# Substitutions in a minibinder against ZapA

The target is cell division protein ZapA from Siphonobacter, or possibly one domain of it.

Target sequence: MGTNRTIHIQLAGTQYEMTIPKEDELYIREAAKLLNQQMQQLLEKENVHSMHERMTRVMLFCMVTNLKLNALQHQAFAQLEMMDELVNPVLRN

Starting binder sequence: NGESDSDKAYKKLVRWVIKEVEKNLKKGQKLQKIHKKVAKKVNKAAKKAGTKMTKALVKLAKKIAKLLAKAEAKYKYLIALAKSDL

Folding the sequences together gives this model.
Amino acid sequence: MGTNRTIHIQLAGTQYEMTIPKEDELYIREAAKLLNQQMQQLLEKENVHSMHERMTRVMLFCMVTNLKLNALQHQAFAQLEMMDELVNPVLRN
Amino acid sequence: NGESDSDKAYKKLVRWVIKEVEKNLKKGQKLQKIHKKVAKKVNKAAKKAGTKMTKALVKLAKKIAKLLAKAEAKYKYLIALAKSDL
């Protein structure tokens, strides 16, 4: 049974409360971490104090989805390697 | 042009996100090429020796094809979505 959690994360210095499926928490935290690292570097480089909260939420969605799809692709690659190893003896001679 | 420094910084963040998504889209497209080669081997093996194992691998190959195609479509959607903020 999937359960929801209420978590608090920071995006560009603004705390953001969200209710999410439990299985998404690690992806959301990692996506927020990566975005905050990039935003911090950009804010310092551009001499800017903050970015607009609504704009960063779209980028959070993009990064969460990106990380989830990458994990699926990594799993698919491992499965392809295993399949190749299993099938080569059948095809040899 | 009237663009604020905050807007310029945000657009640089958007471009970074697009680059990260594009890296993984390209990985997926390379995986589709690898999958095509492995799927051909699996189909050939199943034709040569129709065991439970080779038949299961045929089913898995079809499942992976669908997964990679869906991932590619979703990555392209993400890029278009992110670009709409530029």

All structures and binding effects described here are inferred by computation rather than measured.

## D7E

Does D7E damage the interface relative to the template, the best design so far? No, binding is predicted to hold.

D7, in the binder's first helix, only grazes target M55. The longer glutamate keeps the negative charge and finds no steady partner. The starting design remains the template.

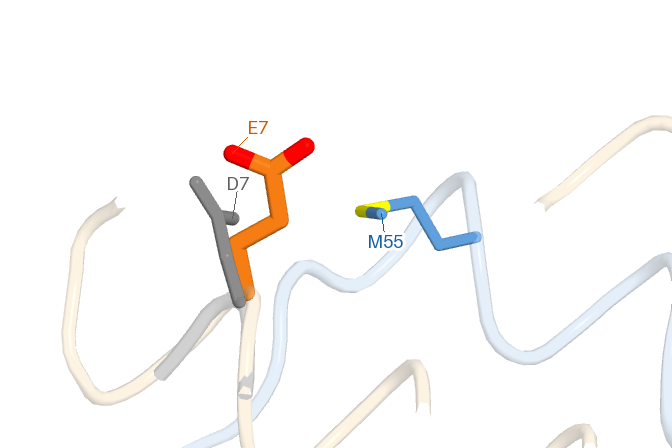
D7E near target M55, with the old side chain gray, the new one orange and target residues blue. The close-ups each come from a single predicted structure, whose polar contacts are dashed; the description keeps to bonds found in a majority of the models.

## A45L

True or false: the A45L candidate would outperform the template. False, the two are predicted to tie.

Alanine and leucine at this first-helix position both meet the target's nonpolar V87, V90 and L91. Added bulk reaches no new partner, and contacts elsewhere are both gained and lost. The template keeps A45.

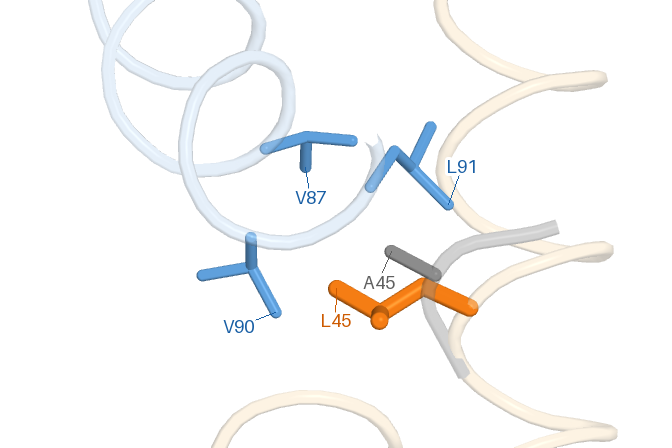
A45L beside target V87, V90 and L91.

## K41I

True or false: with K41I, the binder no longer binds as well as the template. False, it is expected to bind about as well.

In the first helix, K41 forms a salt bridge with target D84, hydrogen-bonds to N88 and lies against V87 and L91. Isoleucine gives up the polar bonds but touches D84, V87 and L91. Nonpolar contact may compensate, or these bonds may add little. K41 stays.

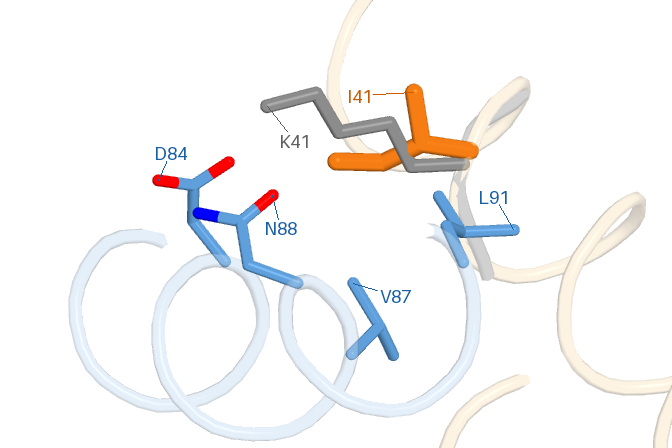
K41I with target D84, V87, N88 and L91.

## L81K

Does L81K weaken or strengthen association with the target? Neither, according to the prediction.

L81, in the binder's second helix, rests against target V58, F61 and C62. Lysine retains only F61. Its hydrocarbon stem may partly stand in for leucine, though the contacts do not explain why the loss costs so little. The template is unchanged.

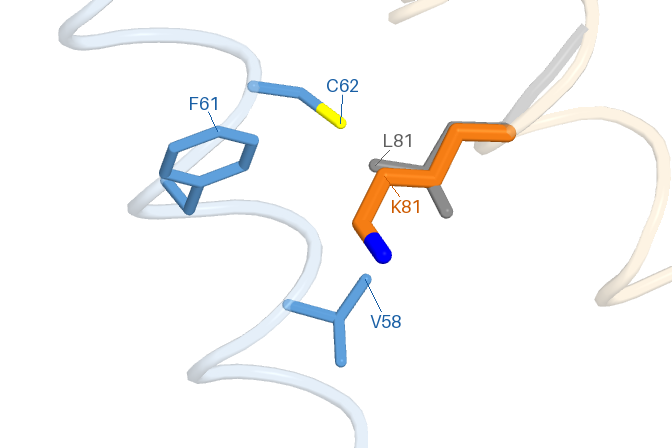
L81K beside target V58, F61 and C62.

## L60I

Does L60I reduce affinity for the target? No, predicted affinity seems steady.

The second helix's L60 touches target Q79 and M83. Isoleucine, equally nonpolar but branched nearer the backbone, keeps only M83, suggesting that the Q79 contact is dispensable. L60 is retained.

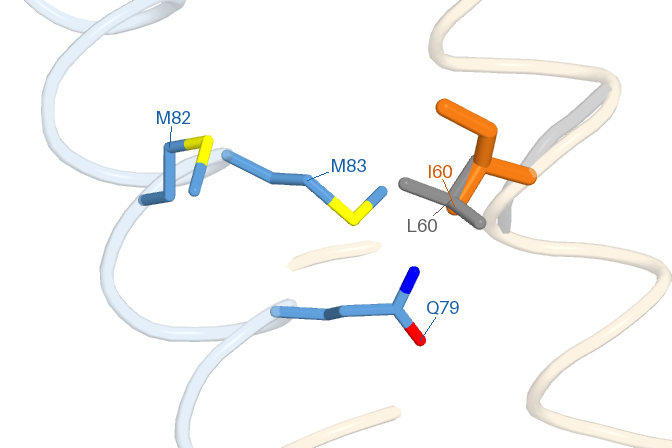
L60I near target Q79, M82 and M83.

## L78Q

Is the L78Q candidate better, worse or tied? Tied, in the prediction.

From the second helix, L78 meets target F61, C62, T65 and N66. Polar glutamine holds on to just C62 and T65. Elsewhere, some backbone hydrogen bonds disappear while binder D7 gains a salt bridge to target R54, so the changes may offset one another. The template keeps leucine.

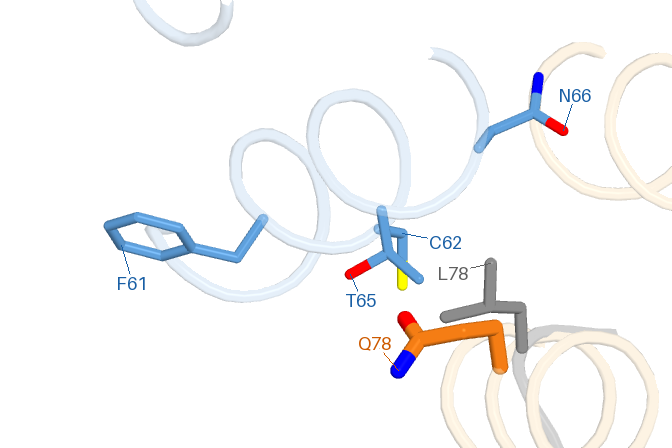
L78Q with target F61, C62, T65 and N66.

## I64Q

Can you tell whether I64Q harms the interface? Binding likely holds, as modelled.

I64, in the second helix, leans on target L80. Glutamine preserves that contact, and its amide hydrogen-bonds to target Q79. Some nonpolar contacts fade elsewhere, including binder I34 with target F77, which may cancel any benefit. The substitution is set aside.

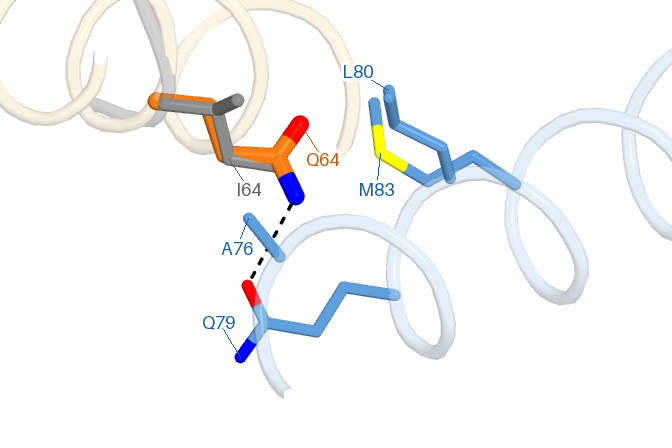
I64Q among target A76, Q79, L80 and M83.

## Y75F

True or false: the Y75F candidate would beat the template at binding the target. True, it is predicted to bind better.

Y75, in the second helix, lies against target N66, L69 and Q73 and hydrogen-bonds to the backbone at N66 and N70. Phenylalanine lacks the hydroxyl and loses those bonds, yet its ring keeps the same neighbours.

Burying a hydroxyl means stripping away its water, and one possible explanation is that the bonds here do not repay that cost. The contacts alone do not account for the gain. This candidate becomes the template.

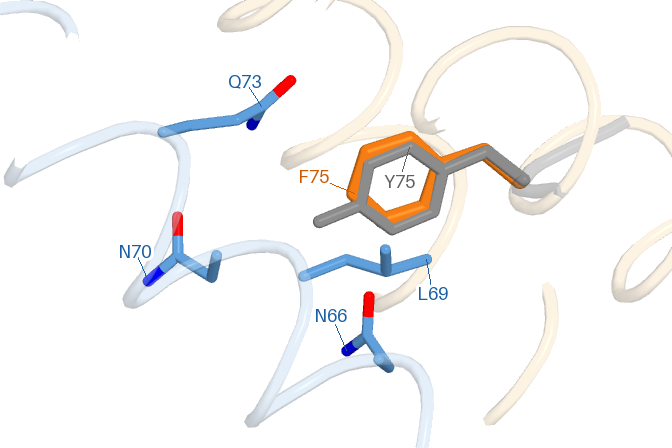
Y75F beside target N66, L69, N70 and Q73.

## Y10A

True or false: Y10A leaves the binder less able to bind than the template. False, computed binding is about the same.

The first helix's Y10 contacts target M51, M55 and M59 and hydrogen-bonds to the M55 backbone. Alanine merely brushes M51 and M55. However, binder L13 and V14 now reach target M55, perhaps making up for the missing ring. Y10 stays, alongside F75.

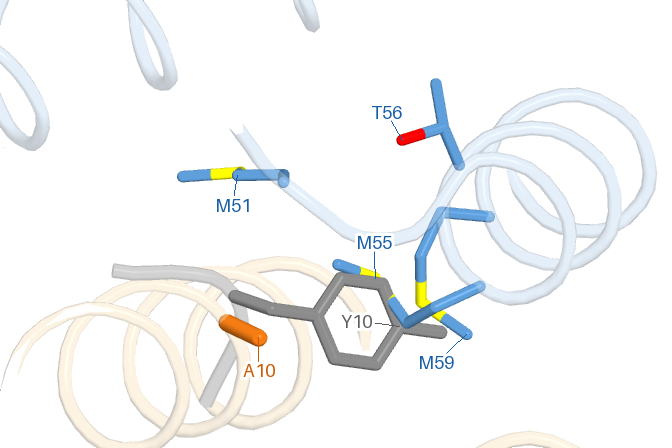
Y10A near target M51, M55, T56 and M59.

## V17Y

Does V17Y loosen or tighten the association? It is predicted to loosen it.

V17, in the first helix, nestles against target M59 and M63. Tyrosine keeps both and adds contact with C62, including a hydrogen bond to its backbone. Meanwhile, binder V14 loses target M59, binder F75 loses target N66, and binder Y10 loses its bond to the target M55 backbone.

The large ring probably crowds a site suited to valine and unsettles its neighbours, which new contacts elsewhere do not offset. The template keeps V17.

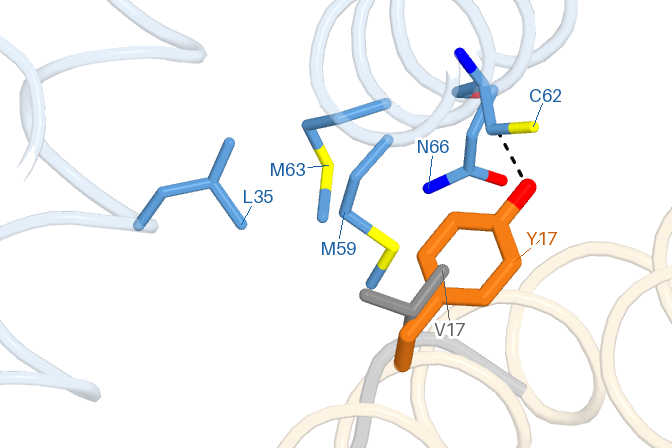
V17Y among target L35, M59, C62, M63 and N66.

## D85Y

Does D85Y lower the binder's affinity? No, predicted affinity rises.

D85, at the end of the second helix, has only glancing contact with target R54, V58 and M59. Tyrosine settles against target M55 and V58, and binder A82 now meets target M59. Binder Y10 trades target M59 and its backbone bond to M55 for contact with M39.

An aromatic ring plausibly covers this nonpolar patch better than a short, charged side chain can. The candidate, carrying both Y75F and D85Y, becomes the template.

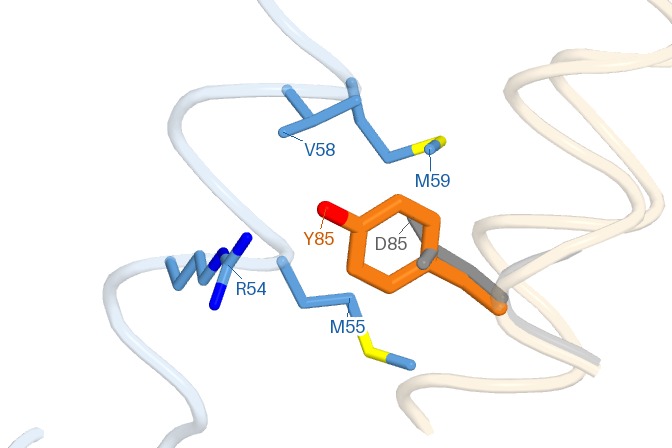
D85Y with target R54, M55, V58 and M59.

## L60A

How would you tag the L60A candidate: better, worse or tie? The prediction is a tie.

In the current template, binder L60 contacts only target M83. Even the much smaller alanine reaches that residue, so leucine's extra bulk seems to contribute little. The template is unchanged.

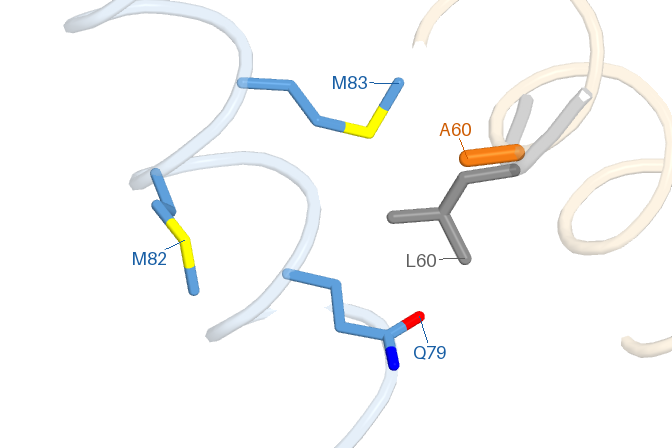
L60A near target Q79, M82 and M83.

## L60M

Would you say that L60M damages the interface? No, binding is expected to hold.

Flexible methionine keeps binder L60's contact with target M83 and extends to M82, while some first-helix contacts lapse. With leucine, isoleucine, alanine and methionine performing alike, this position appears tolerant of nonpolar side chains of varied size. L60 stays.

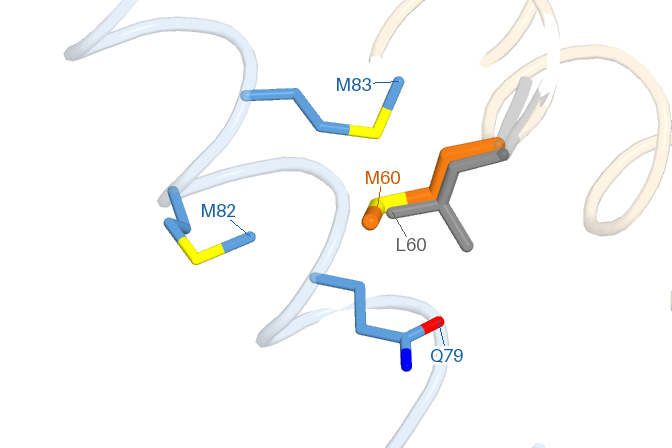
L60M beside target Q79, M82 and M83.

## A49V

True or false: the A49V candidate would outdo the template. False, they come out about level in the prediction.

A49, late in the first helix, skims target V90. Valine makes firmer contact there, but binder A45 loses target V87. A little more nonpolar surface at this edge of the interface appears to buy nothing overall. The template keeps A49.

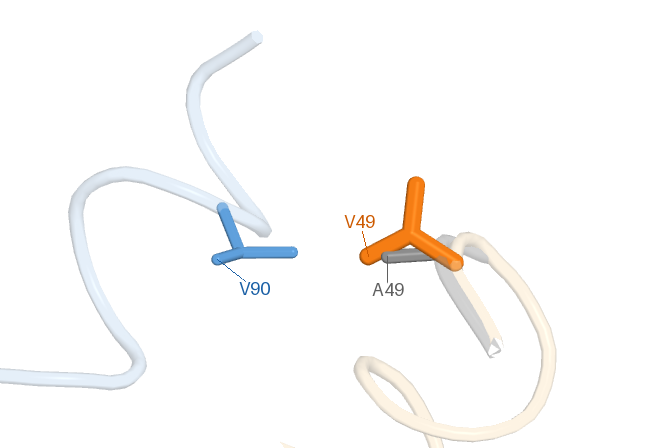
A49V next to target V90.

## L13E

True or false: with L13E, the binder falls short of the template. False, it is predicted to bind about as well.

L13, in the first helix, sits against target L35 and M39, and glutamate keeps both contacts. A charge would ordinarily suit such nonpolar neighbours poorly. Its methylene groups may supply the contact while the carboxylate stays exposed to water. L13 is retained.

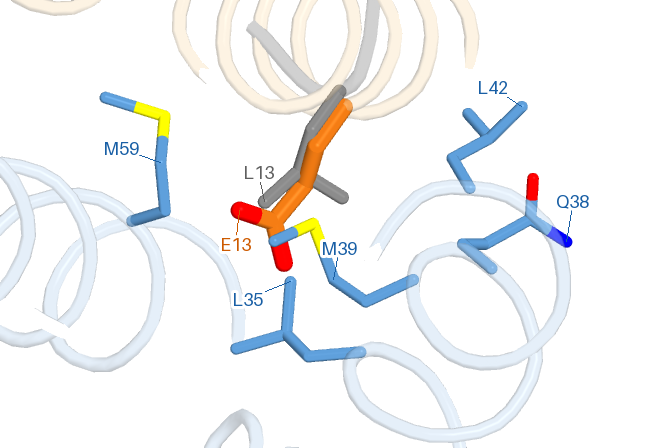
L13E among target L35, Q38, M39, L42 and M59.

## I34L

Does I34L weaken or strengthen the binder's hold on the target? It is predicted to do neither.

The first helix's I34 rests on target F77. Leucine keeps that contact and also reaches L80, but both isomers seem to serve this nonpolar surface equally well. I34 stays.

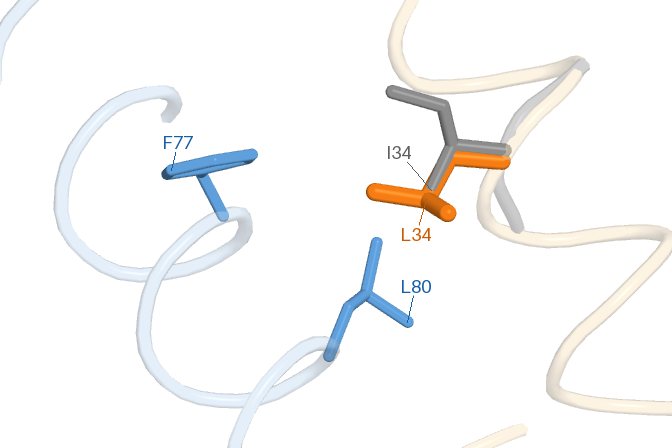
I34L beside target F77 and L80.

## The final design

The best design carries Y75F and D85Y. It is predicted to bind far better than the starting design, with a confidently modelled interface.

Final binder sequence: NGESDSDKAYKKLVRWVIKEVEKNLKKGQKLQKIHKKVAKKVNKAAKKAGTKMTKALVKLAKKIAKLLAKAEAKFKYLIALAKSYL

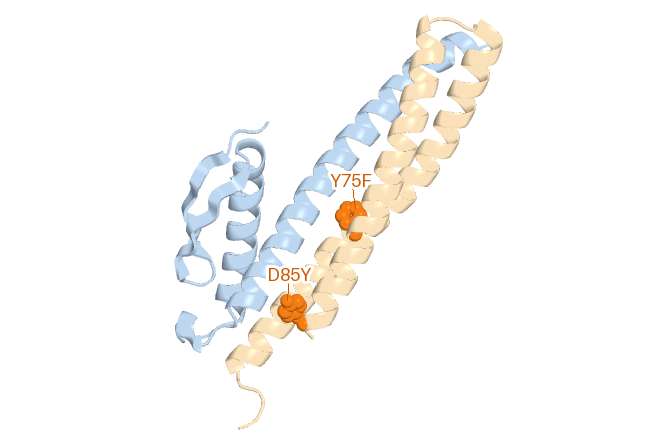
The whole final complex, with the target pale blue, the binder pale orange and the side chains that differ from the start as orange spheres.

## What this target wants from a binder

The predictions favor two helices covering a long, largely nonpolar target surface. Aromatic rings do well at two binder positions: phenylalanine rather than tyrosine at 75, against target N66, L69 and Q73, and tyrosine rather than aspartate at 85, against target M55 and V58. At binder position 17, facing target M59 and M63, the predictions favor compact valine, and tyrosine is the substitution to avoid.

Other binder residues help carry the modelled interface, though their alternatives are untested. V14 and W16 cover the target's methionine-rich region, N24 hydrogen-bonds to target N66 and Q73, and L31, H35, V38 and L57 line the stretch from target F77 to L86.

Binder positions 7, 10, 13, 34, 41, 45, 49, 60, 64, 78 and 81 accept the substitutions tried with little predicted change, although those substitutions are untested in combination. Avoid judging a side chain by its added contacts or hydrogen bonds alone: the predictions favor one that fits its patch of the target, apparently without crowding its neighbours.